Biochemist: The target is a lipocalin-like domain-containing protein from Enterococcus, possibly just one domain of it: MDTENHYNLVINDFKNKLYGEWTYTNSLADGMDFYREISGISFKEDGTYSLKMTSNKGDTNGVISESNGSYKISENGVKQTLEGLTHYVDNYDDFAKQDTGFRANYIQVRFTSSDKEATTGIYIYPNGHLTFENPGLLFNENVTGLSQFEKF

The starting binder is: GARERLKRILASFMEFAKKQPEPVQRLMKPFIDRLIDVLMDLDDDDIEEKLEERLEKMLEEAEDFPEVVEFIRKARQ

This is the structural model for those sequences.
Amino acid sequence: MDTENHYNLVINDFKNKLYGEWTYTNSLADGMDFYREISGISFKEDGTYSLKMTSNKGDTNGVISESNGSYKISENGVKQTLEGLTHYVDNYDDFAKQDTGFRANYIQVRFTSSDKEATTGIYIYPNGHLTFENPGLLFNENVTGLSQFEKF
Amino acid sequence: GARERLKRILASFMEFAKKQPEPVQRLMKPFIDRLIDVLMDLDDDDIEEKLEERLEKMLEEAEDFPEVVEFIRKARQ
């Protein structure tokens, strides 16, 4: 089926871009005390993720958040994302030539660890950066929807 | 000294950026990151020269954003 094949291509493309390690480095200040928080998340092909935030506040590198578990592309979110993507990729040649924010680089992802579940949308942009729709569910308040994660 | 001047400039860069629209925040993030690199990585003797080098480069990179150029010139004083 042409529509189902388009969904599979979009999903597989997103997964291939998602796999790996993503890092966002945030420069912060507490008065005149300047420091960095580094937020990292990795997505493995086996459906597991690792998340770690570190801070060098006070000249001491320390883990300030850590989470490990499984992730799953939400079945309901994927269907909505694929339907939106299908509308945009009905003409694949036109889609491949467009550089737009609707390019269907967005999928909802559910994260499950030992003590919590969280669901947020994830955007992967044509420039290779990644942002979260609701990063506060995974990270702290200093990671926002404007925080652009870069892949190693 | 030079380190204290760098801290004051860095604080004002961070406060200015928080108030700006997203495109300006994206422009200024690497500026802030580079200044923090200078603060964290260099001895006091090297800071003044490197700070001025980075500020001149930032003025070139921000040429299409007059409000940022004006800000950098004021912060530099």
């Amino acid at each position: 089926m042409d529509t189902e094949n388009h969904y599979n291509l979009v999903i597989n493309d997103f997964k291939n871009k998602l796999y790996g390690e993503w890092t966002y480095t945030n420069s912060l200040a507490d008065g005149m005390d300047f420091y960095r928080e580094i937020s990292g998340i990795s997505f493995k092909e086996d459906g597991t993720y690792s998340l770690k935030m570190t801070s060098n506040k006070g000249d001491t590198n320390g883990v300030i958040s850590e989470s490990n578990g499984s992730y799953k592309i939400s079945e309901n979110g994927v269907k909505q994302t694929l339907e939106g993507l299908t509308h945009y990729v009905d003409n694949y040649d036109d889609f491949a030539k467009q550089d737009t924010g609707f390019r269907a680089n967005y999928i909802q992802v559910r994260f499950t660890s030992s003590d919590k579940e969280a669901t947020t949308g994830i955007y992967i942009y044509p420039n290779g950066h990644l942002t979260f729709e609701n990063p506060g569910l995974l990270f702290n308040e200093n990671v926002t929807g404007l925080s652009q994660f870069e892949k190693f | 000294g030079a380190r204290e001047r760098l801290k004051r400039i860095l604080a004002s860069f961070m406060e200015f950026a928080k108030k700006q629209p997203e495109p300006v925040q994206r422009l200024m993030k690497p500026f802030i990151d580079r200044l923090i690199d200078v603060l964290m990585d260099l001895d006091d003797d090297d800071i003044e020269e490197k700070l001025e080098e980075r500020l001149e480069k930032m003025l070139e990179e921000a040429e299409d954003f007059p409000e940022v150029v004006e800000f950098i010139r004021k912060a530099r004083q």

Structural biologist: All structures and binding effects here are model predictions, not experimental findings.

Biochemist: Should I prioritize Lys7Asp + Ile32Leu when choosing binders to make?

Structural biologist: No, predicted binding falls sharply. In the starting binder, Lys7 on helix 1 rests against target Phe34, while Ile32 on helix 2 only grazes target Ser27. The mutant has no reliable pose, and this pair alone can't tell us which mutation is responsible.

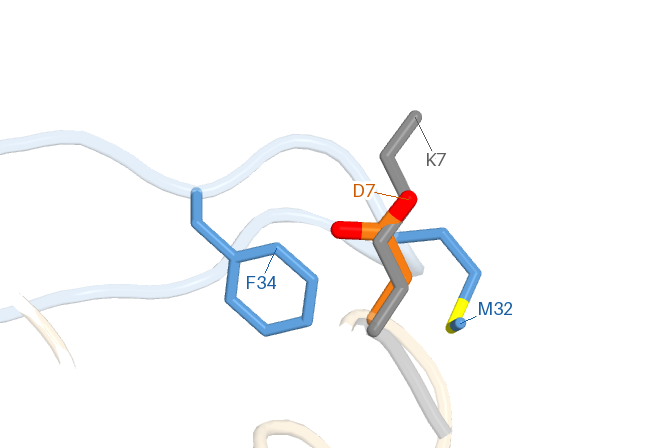
Lys7Asp near target Met32 and Phe34, overlaid on the earlier pose, with the old side chain gray, the new one orange and target residues blue. Dashes in these pictures mark polar contacts in a single prediction; the text counts only contacts that most of the models share.

Biochemist: Tell me plainly whether Ala11Met + Met14Val helps or harms.

Structural biologist: It harms predicted binding badly. Binder Ala11 only brushes target Met32 and Phe34, but Met14, also on helix 1, spans target Ser27, Leu28 and Phe34. A short, branched valine may lack that reach, though there is no trustworthy pose to check.

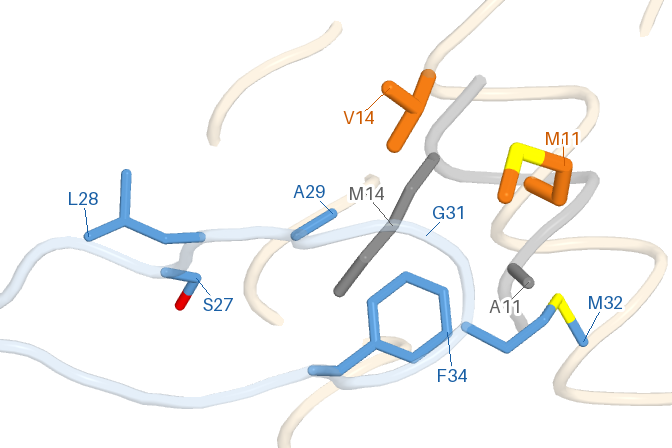
Ala11Met + Met14Val beside target Ser27, Leu28, Met32 and Phe34.

Biochemist: Does Asp37Trp + Met40Trp make it a weaker binder?

Structural biologist: Yes, much weaker in the model, which can't place it confidently. On helix 2, Asp37 forms a salt bridge with target Arg36, and Met40 lies against target Tyr35. Tryptophan cannot supply that negative charge, and two large rings may crowd the surface.

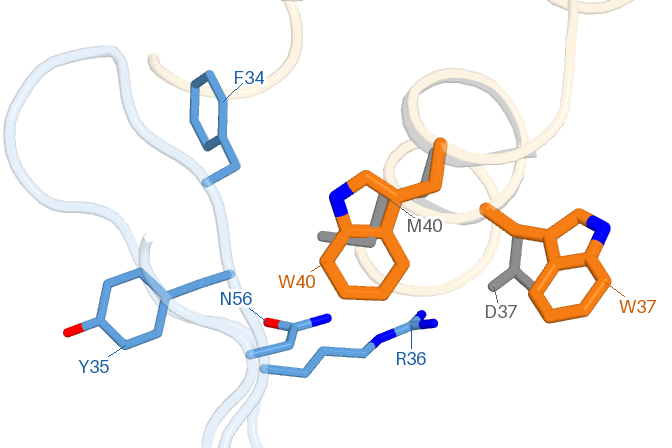
Asp37Trp + Met40Trp overlaid on the earlier pose near target Phe34, Tyr35 and Arg36.

Biochemist: Is Lys7Asp alone worth prioritizing?

Structural biologist: No, expected binding drops steeply, again without a dependable pose. This mutation is therefore enough to do the damage. Lysine's long hydrocarbon stem can lie against target Phe34, whereas aspartate is short and would presumably put a charge beside the ring.

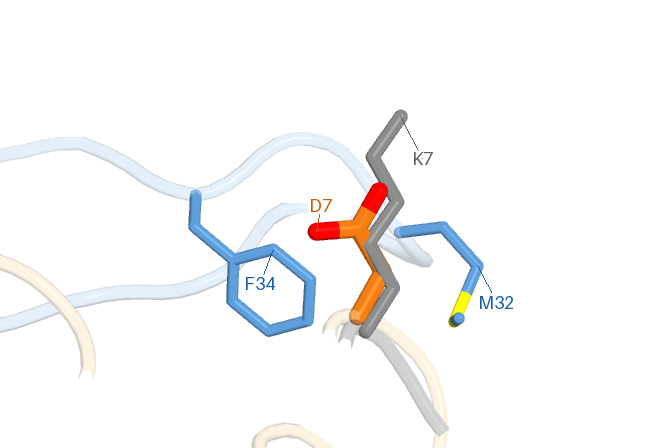
Lys7Asp overlaid on the earlier pose beside target Met32 and Phe34.

Biochemist: Does Asp33Tyr + Met40Leu help or harm?

Structural biologist: It does great harm to predicted binding. Binder Asp33 hydrogen-bonds to target Ser27 and, through its backbone, to target Arg36. Tyrosine may disrupt that arrangement, or leucine may fit target Tyr35 less well than methionine. No convincing pose emerges to settle it.

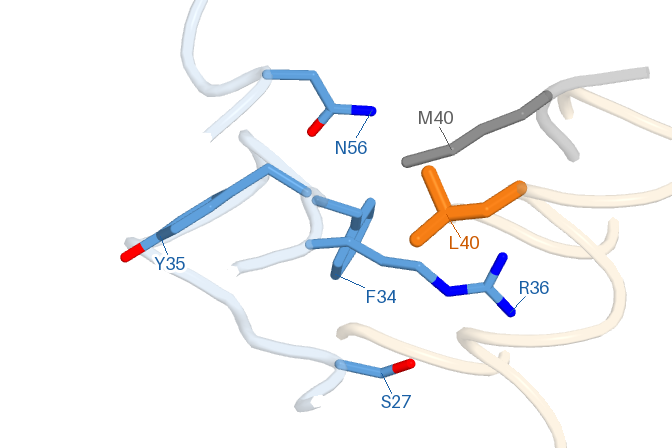
Met40Leu with target Phe34, Tyr35 and Arg36.

Biochemist: Would Leu10Phe + Met14His weaken the binder?

Structural biologist: Yes, greatly, according to the prediction, and its placement becomes uncertain. Binder Leu10 and Met14 both touch target Phe34. Two rigid rings, one of them polar, may be unable to settle around it as the aliphatic chains do.

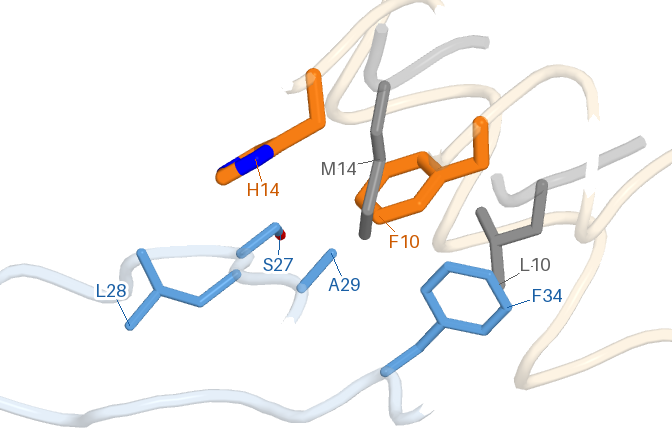
Leu10Phe + Met14His near target Ser27, Leu28 and Phe34.

Biochemist: Should Leu39Ile be a priority?

Structural biologist: No, computed binding falls. Either residue on helix 2 touches target Phe34, but the surroundings shift. Binder Arg8, Met14 and Ile36 gain contacts with target Met32, Ala29 and Phe34, respectively. Meanwhile Met14 loses target Ser27, Ile36 loses target Arg36, and binder Asp33 loses its backbone hydrogen bond to that arginine. Branching next to the backbone may alter how the helix sits.

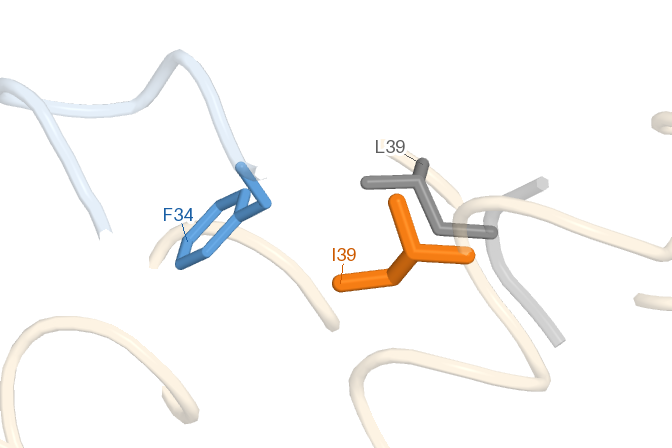
Leu39Ile beside target Phe34.

Biochemist: Plainly, does Leu10Ile + Met14Gly help or harm?

Structural biologist: It harms modelled binding severely, leaving no credible pose. Glycine removes the side chain that covers target Ser27, Leu28 and Phe34, and tends to destabilize helices. Isoleucine also reshapes the binder's contact with Phe34, so either could contribute.

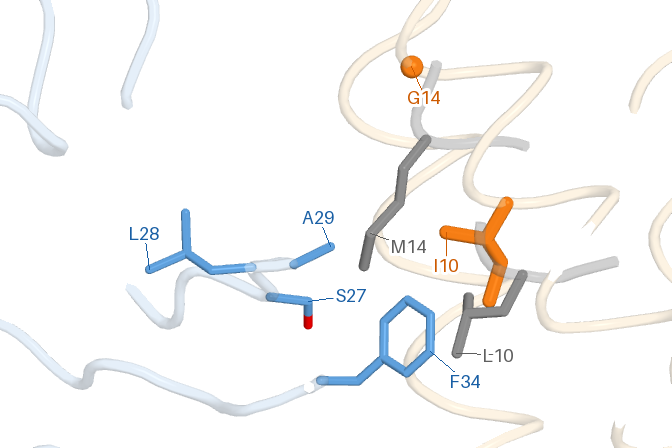
Leu10Ile + Met14Gly near target Ser27, Leu28 and Phe34.

Biochemist: Is Arg8Ala + Lys29His a weaker binder?

Structural biologist: Yes, it is predicted to be far weaker, with no well-defined pose. Arg8 on helix 1 hardly meets target Met32, but Lys29 on helix 2 lies along target Tyr24 and hydrogen-bonds to the backbone of target Thr25. Histidine may be too short to do both, though its effect isn't isolated.

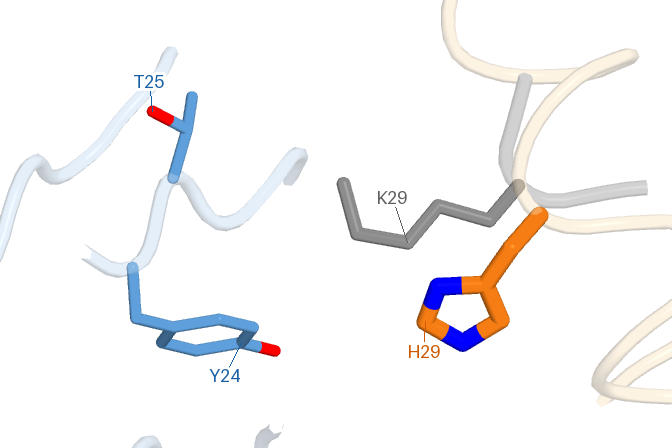
Lys29His with target Tyr24 and Thr25.

Biochemist: Should I put Ala11Leu + Glu49Lys high on my list?

Structural biologist: Yes, predicted binding rises, and this mutant becomes the working design. Where alanine only skims target Met32 and Phe34, leucine nestles against both, plausibly filling a hydrophobic gap. Binder position 49, on helix 3, has no stable target contact either way, although the charge reversal could still contribute.

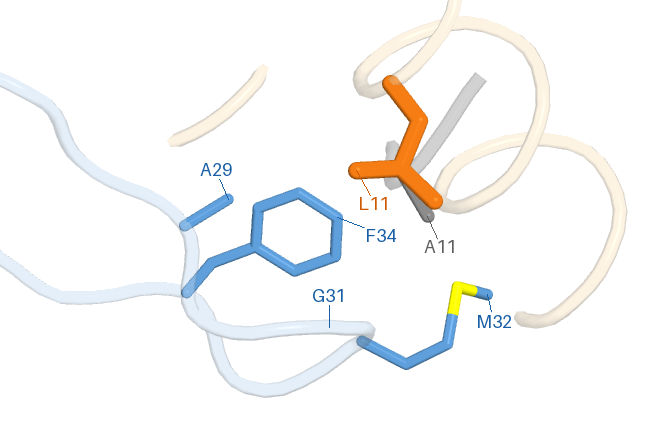
Ala11Leu beside target Ala29, Gly31, Met32 and Phe34.

Biochemist: Does adding Arg26Leu help or harm?

Structural biologist: It helps in the model, so it joins the working design. Arg26 on helix 2 grazes target Gln148, while leucine lightly touches both that residue and target Leu146. A nonpolar side chain may suit this loop better, but such faint contacts don't fully explain the gain.

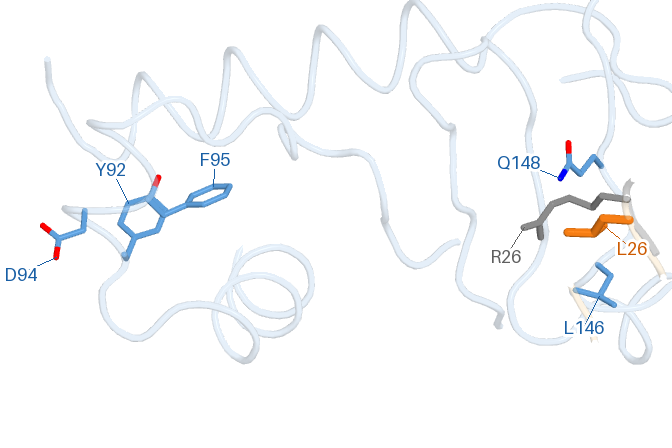
Arg26Leu near target Phe95, Leu146 and Gln148.

Biochemist: Does Ile36Val + Leu39Pro weaken the working design?

Structural biologist: Yes, it is expected to bind more weakly. The smaller valine keeps target Arg36 but loses target Ser27. Proline gives up the contact with target Phe34 and may also distort helix 2. The working design stays as it is.

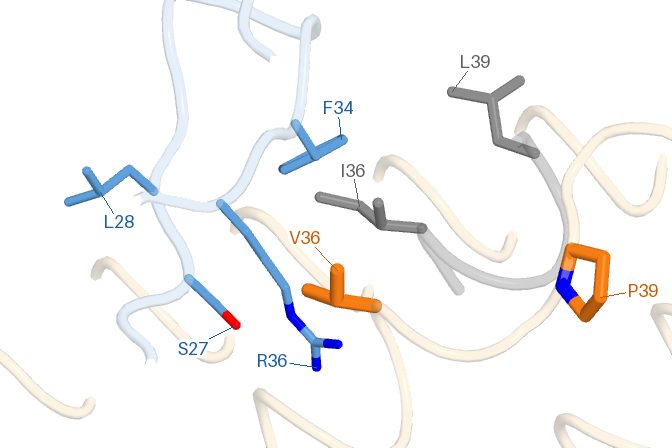
Ile36Val + Leu39Pro with target Ser27, Phe34 and Arg36.

Biochemist: Would you prioritize Leu11Ile + Leu26Phe?

Structural biologist: No, predicted binding falls a long way. Isoleucine still meets target Met32 and Phe34, and phenylalanine presses on target Leu146, losing only a faint touch with target Gln148. The contacts don't explain so large a drop.

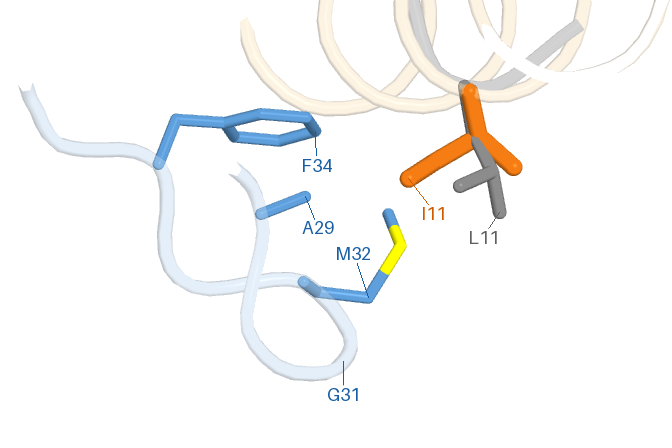
Leu11Ile near target Met32 and Phe34, with the old binder overlaid on the new pose.

Biochemist: Help or harm from Ile36Met + Arg54Lys?

Structural biologist: It helps computed binding, and both mutations enter the working design. Methionine keeps isoleucine's contacts with target Ser27 and Arg36 and adds target Phe34 and Tyr35, while binder Met40 also gains Phe34. A longer, flexible chain seems to suit these strands. Binder position 54, on helix 3, has no lasting target contact before or after, but the two effects aren't separated.

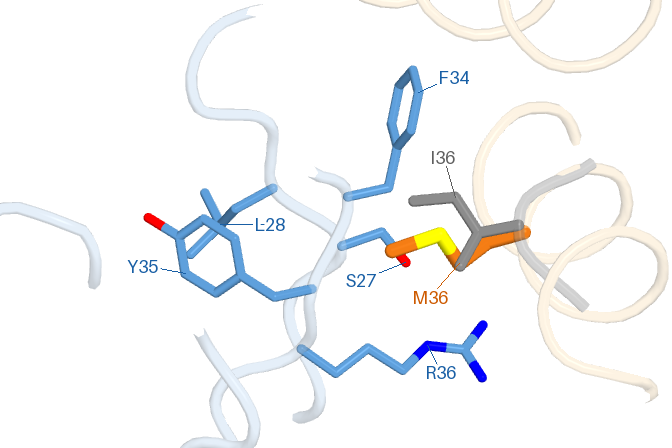
Ile36Met with target Ser27, Phe34, Tyr35 and Arg36.

Biochemist: Does Leu39Met make it weaker?

Structural biologist: Not weaker, just about equivalent in the prediction, so the working design keeps leucine. Methionine preserves the contact with target Phe34, while binder Met40 shifts from Phe34 to target Tyr35. Leucine and methionine both lack branching next to the backbone, which may be why they fare better than isoleucine.

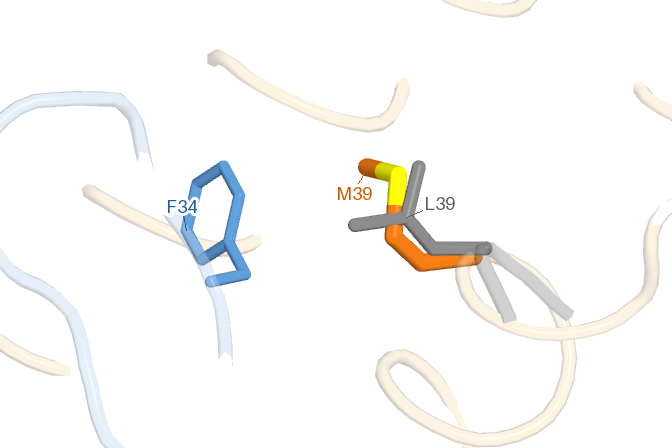
Leu39Met beside target Phe34.

Biochemist: Does Lys7Trp + Met14Ile deserve priority?

Structural biologist: No, predicted binding drops heavily and no reliable pose remains. In the working design, Lys7 lies against target Met32 and Phe34, and Met14 covers target Ser27, Leu28, Ala29 and Phe34. Tryptophan may be too bulky, or isoleucine too short.

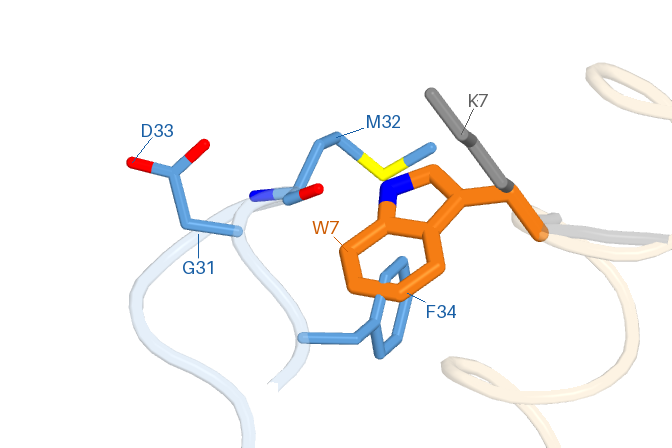
Lys7Trp overlaid on the earlier pose near target Gly31, Met32 and Phe34.

Biochemist: And does Arg8Leu help or harm?

Structural biologist: Neither, really, in the model. Leucine makes firmer contact with target Met32 than arginine does, yet the working design keeps Arg8. An added hydrophobic contact need not improve predicted binding.

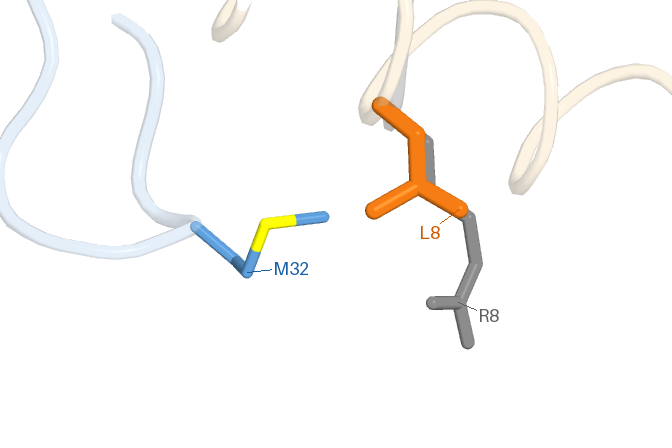
Arg8Leu beside target Met32.

Biochemist: Which design is best overall?

Structural biologist: The one carrying Ala11Leu + Arg26Leu + Ile36Met + Glu49Lys + Arg54Lys. It is predicted to bind far better than the starting binder, with a confidently modelled interface: GARERLKRILLSFMEFAKKQPEPVQLLMKPFIDRLMDVLMDLDDDDIEKKLEEKLEKMLEEAEDFPEVVEFIRKARQ

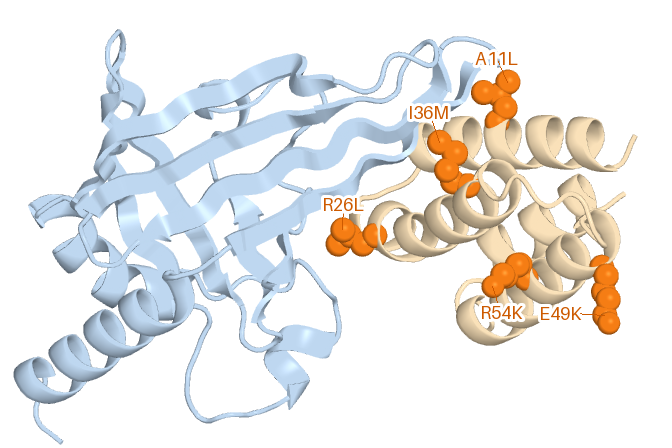
The final complex, with the target pale blue, the binder pale orange and side chains that differ from the start as orange spheres.

Biochemist: So what does this target want from a binder?

Structural biologist: The predictions favor a largely hydrophobic cradle around target Phe34, built from binder Leu10, Leu11, Met14, Met36, Leu39, Met40 and the stem of Lys7. Long, flexible methionines suit positions 14 and 36, where they reach across several strand residues, and position 39 takes leucine or methionine. Binder Glu22, Gln25 and Leu26 meet target Leu146, with leucine preferred over arginine at 26.

The favored design also keeps its polar anchors: binder Lys29 to the backbone of target Thr25, binder Asp33 to target Ser27 and Arg36, and binder Asp37 to that same arginine.

The predictions argue against aspartate at binder position 7 and isoleucine at 39. They also discourage replacing Met14 or the polar anchors, putting proline in helix 2, and introducing bulky aromatics at the interface, though those warnings all rest on paired mutations.